# Mutations in a nanobody directed at a Shimia STAS domain-containing protein

Target, a STAS domain-containing protein from Shimia (possibly one domain of it): MNTENTSPQPDCIALPQQLDFAHCSELRLAIEASRGQPLALDAHHVEFLGGAGAELLLATRAEWDARGLAFELKQPSDEFLKGMERLGLPHDCLVERGNA

Starting nanobody, numbered sequentially along the chain: QVQLQESGGGLVQAGGSLRLSCAASGNLFNVVVMGWYRQAPGKERELVAGIRSGGSTNYADSVKGRFTISRDNAKNTVYLQMNSLKPEDTAVYYCAVVLIRRDSGIRLVAYWGQGTQVTVSS

Predicted starting complex, target first:
Amino acid sequence: MNTENTSPQPDCIALPQQLDFAHCSELRLAIEASRGQPLALDAHHVEFLGGAGAELLLATRAEWDARGLAFELKQPSDEFLKGMERLGLPHDCLVERGNA
Amino acid sequence: QVQLQESGGGLVQAGGSLRLSCAASGNLFNVVVMGWYRQAPGKERELVAGIRSGGSTNYADSVKGRFTISRDNAKNTVYLQMNSLKPEDTAVYYCAVVLIRRDSGIRLVAYWGQGTQVTVSS
């Protein structure tokens, strides 16, 4: 009996306050362990989004999209959104538009 | 303040089985994932299997159907049952845990075991 088929649940992972090169390695481990499952990331507490963090999140979204799995970035902080703008990234690269 | 101790490695013939154990001790609050990683000589470490706090499991494609991860919460122990072993499964196997720390803001912290050698001969 393959247990991975019985109860797929979105795994909600709290993003660290600092999303820069020095603070992403543990997040990468958690994302690796979530492959094959829907993924939710809580950006409520992010205080800084740097280039390395953005690259990891964009690559993750691309992988999940390619596999047809749900990817959601929840509750982006103002600092997260400002980081995206500073990096020249439209918000819809990572953040879902509101429900219509 | 989290310590991980792996056991169960060794030498086995191709087609054989091994069961790895990882006993965790210390302050295991806010676990995100526990898992098994491996590193063969000259290669980068790769995820083998993970189990999330909610019980969902994930496997590398190369081991899916042959390996099973499980957890005994009463013993704070995670297991990797490895069946139908192949020479390419030869590696040092590491247990890891990722936790959320909230004491000085939100951080993810990883702890690793020392590793256990698995050698599969043909």

All structures and binding effects described here were predicted by computation, and none was measured.

## V to F at position 33 and A to N at position 110

Scoring V to F at position 33 with A to N at position 110 suggested far poorer binding than the starting design's. In CDR1, V33 had packed against target A30 and A33, while A110 in CDR3 had grazed target E26 and L29. The variant could not be placed reliably. Phenylalanine may have been too bulky so near the target helix, but neither mutation was tested alone.

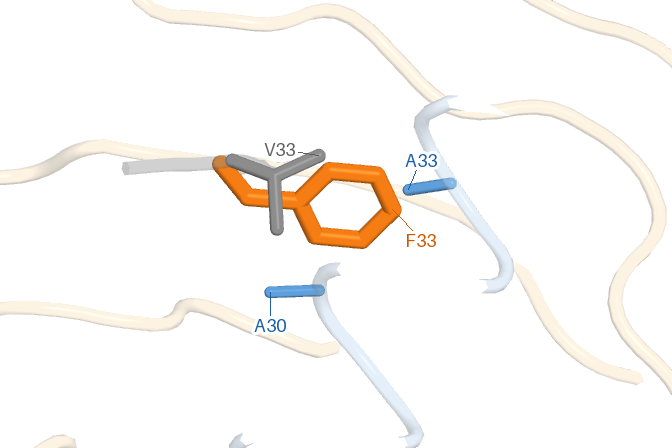
V to F at position 33, overlaid on the earlier pose, with the old side chain gray, the new one orange and target A30 and A33 blue. The close-ups each come from a single predicted structure, whose polar contacts are dashed; only those that persist from model to model count as bonds in the text.

## I to V at position 106

For the variant with I to V at position 106, binding was expected to be stronger than the running best's. The shorter CDR3 residue lost contact with target P16 but retained its backbone hydrogen bonds to Q17 and its packing against Q17 and H45. Binder R52 also gained a hydrogen bond to the backbone of target D11. Removing one carbon may have let the nanobody settle more comfortably, and the mutation was carried forward.

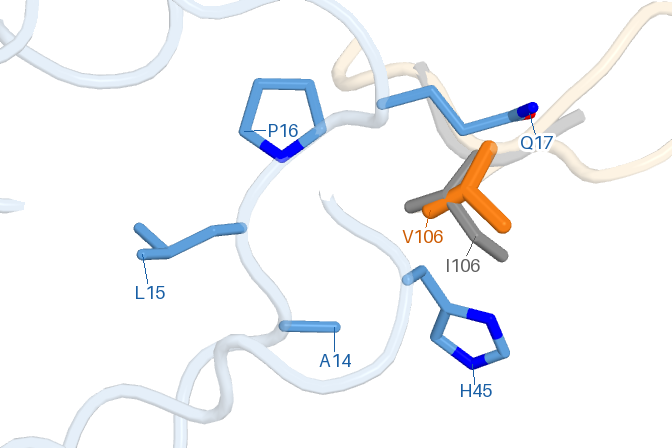
I to V at position 106, beside target P16, Q17 and H45.

## V to R at position 98

With V to R at position 98 in place, the target was predicted to be engaged far worse than by the running best. V98 in CDR3 had rested on target L29, and no dependable binding arrangement emerged for the variant. A long, charged side chain probably suited this hydrophobic contact poorly.

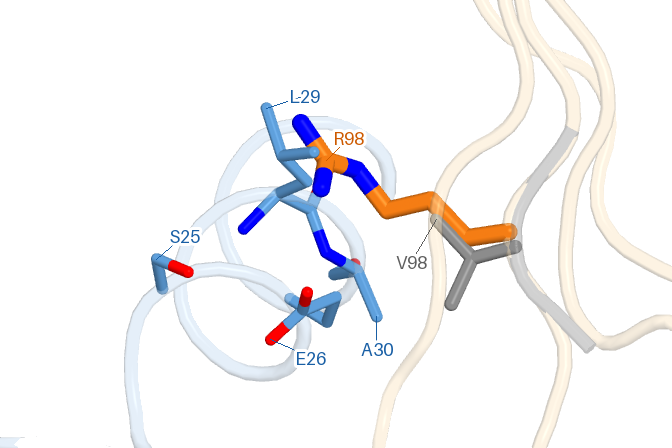
V to R at position 98, overlaid on the earlier pose near target E26, L29 and A30.

## G to L at position 54

Modelling G to L at position 54 suggested essentially unchanged binding. This CDR2 residue exchanged a backbone hydrogen bond to target D11 for packing against the same residue. The two interactions may have been of similar value, and glycine was retained.

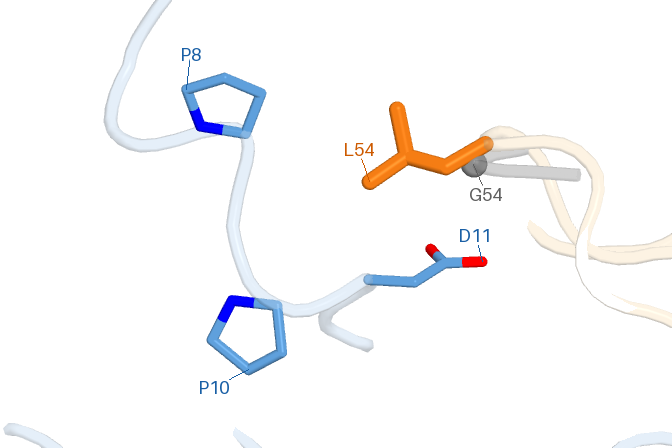
G to L at position 54, beside target P8, P10 and D11.

## G to F at position 55

For G to F at position 55, expected binding was on par with the running best's. The CDR2 glycine had only brushed target D11, and phenylalanine made no lasting contact. Binder R52 lost hydrogen bonds to the backbone of target D11 and P38, and binder V106 lost its packing against target Q17. These losses had no evident cost, but the mutation was not adopted.

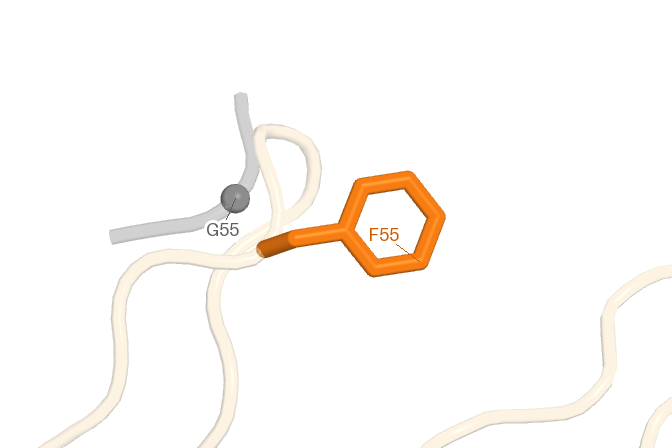
G to F at position 55, with no target residue near enough to show.

## S to K at position 53

With S to K at position 53, the target was predicted to be engaged about as well as by the running best. Both residues made only marginal contact from CDR2 to target D11. Lysine formed no salt bridge despite its complementary charge, and serine stayed.

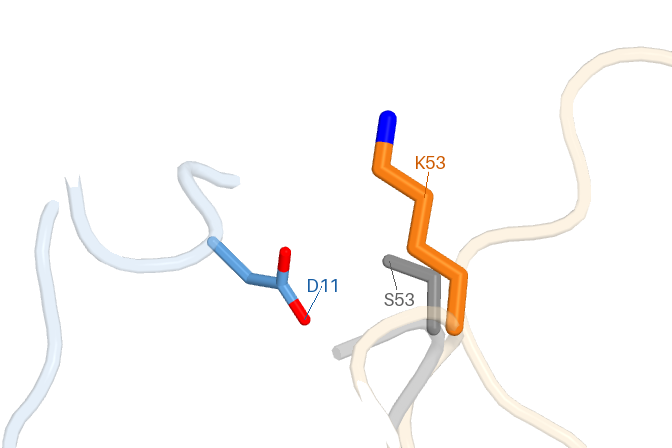
S to K at position 53, beside target D11.

## R to M at position 102 and L to F at position 108

Scoring R to M at position 102 with L to F at position 108 suggested poorer binding. In CDR3, R102 had hydrogen-bonded to target H45, and L108 had nestled against target P16, E26 and L27. The nanobody adopted a different pose in which neither replacement held a stable contact. The lost polar group, the larger ring or both could have been responsible.

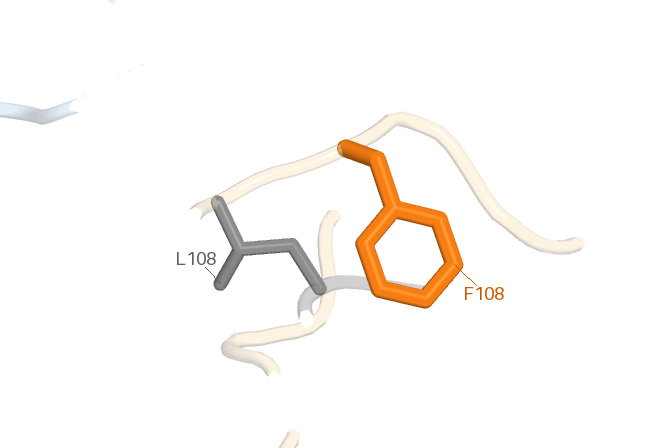
L to F at position 108, with the old binder overlaid on the new pose and no target residue near enough to show.

## V to M at position 32

For V to M at position 32, binding was expected to be far weaker than the running best's. V32 in CDR1 had packed against I13 on a target strand, and the variant yielded no reliable complex. This site appeared to suit compact, branched valine better than long, flexible methionine, although both are hydrophobic.

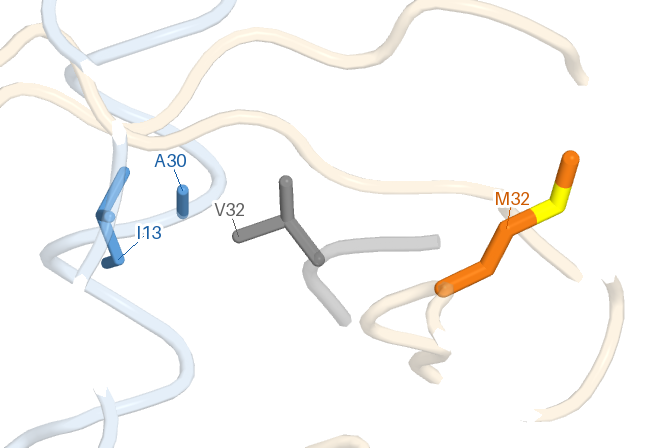
V to M at position 32, overlaid on the earlier pose near target I13 and A30.

## G to F at position 50

With G to F at position 50 in place, predicted engagement was far worse than the running best's. The CDR2 glycine had lightly touched target A33, whereas phenylalanine packed against target L29 and A33. Binder R52 lost its hydrogen bond to the backbone of target D11. Despite adding contact, the ring may have crowded a helix that needed to lie close to the nanobody.

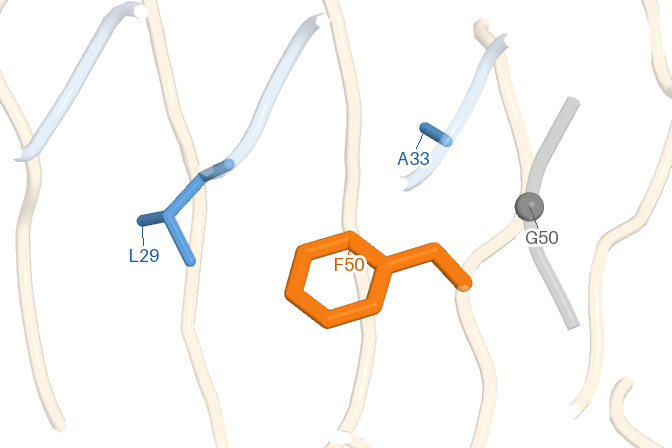
G to F at position 50, beside target L29 and A33.

## S to G at position 56 and I to L at position 100

Modelling S to G at position 56 with I to L at position 100 suggested better binding. In CDR2, S56 had grazed target D11 and Q37, while glycine grazed only Q37. In CDR3, leucine packed against target A14 as isoleucine had. The contacts did not explain the gain or show which mutation mattered, and both were carried forward.

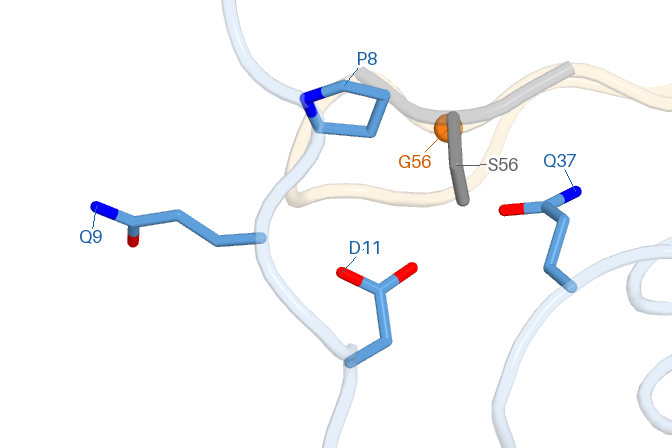
S to G at position 56, beside target P8, Q9, D11 and Q37.

## R to T at position 52

For R to T at position 52, binding was expected to roughly match the running best's. Threonine preserved this CDR2 position's packing against target S34 but gave up the salt bridge and packing with D11 and the hydrogen bond to the P38 backbone. Binder N58 also lost contact with target A33. Arginine was retained, though its polar interactions apparently added little, perhaps because water competed for them.

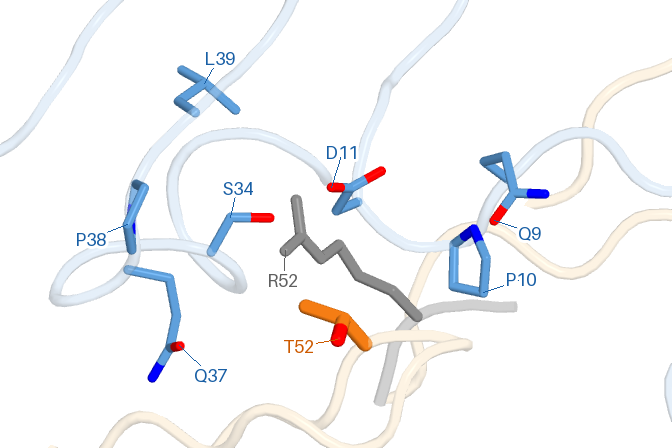
R to T at position 52, beside target D11, S34 and P38.

## V to F at position 98

With V to F at position 98, the target was predicted to be engaged far worse than by the running best. Valine had contacted target L29, and the ring also reached E26 and A30. The pose shifted, with binder Y37 gaining a hydrogen bond to the backbone of target L29 and binder L47 gaining contact with target A33. Since arginine had also fared badly here, excess size was a plausible common cause.

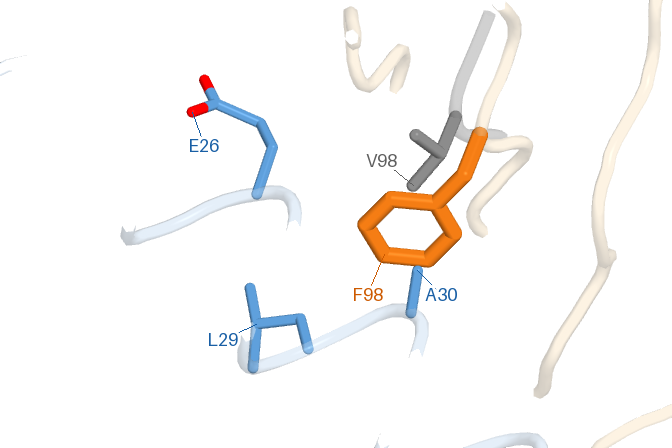
V to F at position 98, beside target E26, L29 and A30.

## G to L at position 55

Scoring G to L at position 55 suggested little change in binding. Leucine packed against target D11, which glycine had scarcely reached, but D11 lost its packing with binder R52 and its hydrogen bond to the backbone of binder G54. The exchange seemed to balance out, and glycine remained.

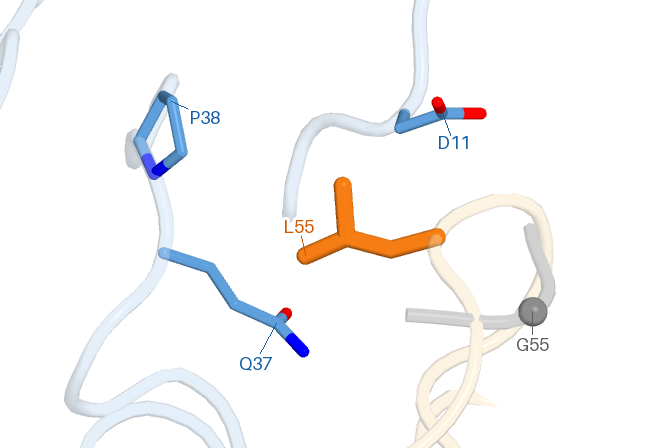
G to L at position 55, beside target D11, Q37 and P38.

## G to S at position 54 and L to P at position 100

For G to S at position 54 with L to P at position 100, expected binding was far weaker than the running best's. The G54 backbone had hydrogen-bonded to target D11, and L100 had rested on target A14. No trustworthy pose was found for the variant. Position 54 had tolerated leucine, so backbone restriction by proline in CDR3 was the likelier cause, although it was not isolated.

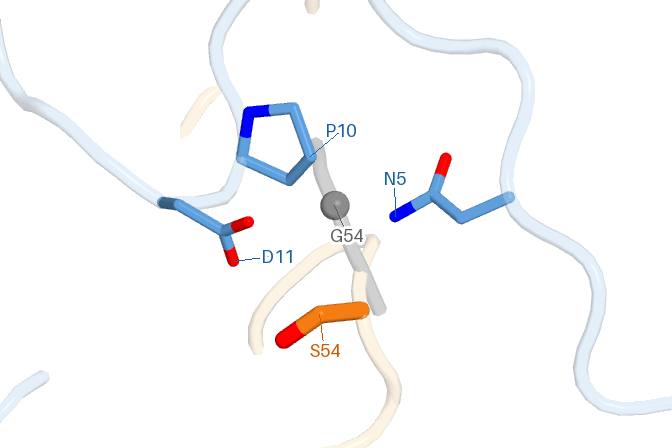
G to S at position 54, beside target N5, P10 and D11.

## G to S at position 56 and L to M at position 108

With G to S at position 56 and L to M at position 108, modelled engagement was worse than the running best's. The restored serine brushed target D11 instead of Q37, and methionine kept leucine's contacts with target P16, E26 and L27. Binder N58 gained a hydrogen bond to the backbone of target R35, while binder L100 lost its packing against target A14. That loss may have mattered, but could not be assigned to either mutation.

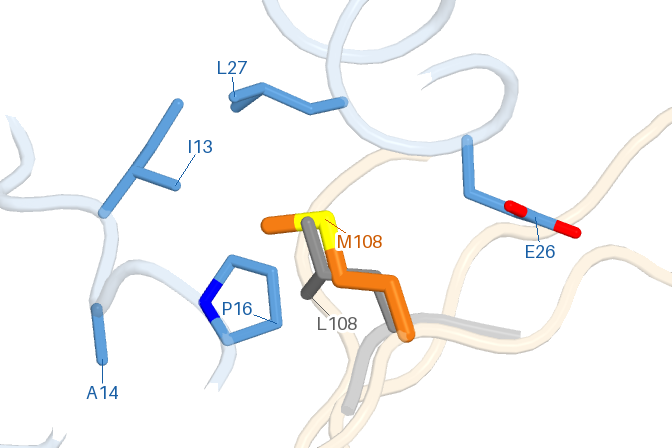
L to M at position 108, beside target P16, E26 and L27.

## M to T at position 34

Scoring M to T at position 34 suggested better binding, and the mutation was kept. Neither residue at this CDR1 position touched the target consistently, so the contacts offered no explanation. This side chain usually points into the nanobody core, where threonine might have adjusted the neighbouring V32 and V33.

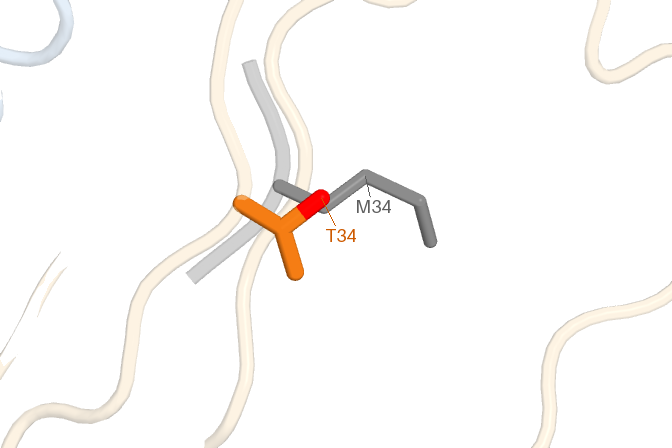
M to T at position 34, with no target residue near enough to show.

## The final design and the target's preferences

The best design overall combined M to T at position 34, S to G at position 56, I to L at position 100 and I to V at position 106. It was predicted to bind far better than the starting nanobody, with a confidently modelled interface.

Final sequence: QVQLQESGGGLVQAGGSLRLSCAASGNLFNVVVTGWYRQAPGKERELVAGIRSGGGTNYADSVKGRFTISRDNAKNTVYLQMNSLKPEDTAVYYCAVVLLRRDSGVRLVAYWGQGTQVTVSS

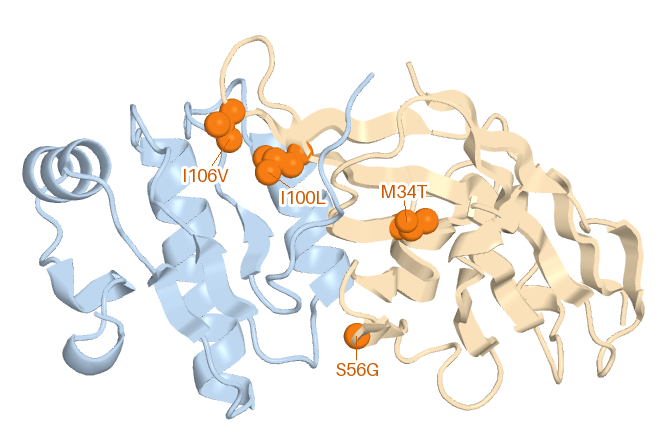
The final complex, with the target pale blue, the binder pale orange and the side chains that differ from the start as orange spheres.

The predictions favored modestly sized aliphatic side chains across the interface. Binder V33, V98 and L108 met the target's helical surface from E26 to A33, supported by framework Y37, L47 and W112, while binder V32 and L100 covered target strand residues I13 and A14. Binder V106, preferred over isoleucine, hydrogen-bonded through its backbone to target Q17, and binder R52, T57 and N58 supplied further hydrogen bonds.

Single mutations at binder positions 52 to 55 made little predicted difference, whereas threonine was favored at position 34 without direct contact. The predictions argued against enlarging binder V32, G50 or V98, even where that added contacts. Less certainly, because the evidence came from paired mutations, they also disfavored phenylalanine at position 33, proline at position 100 and replacement of L108.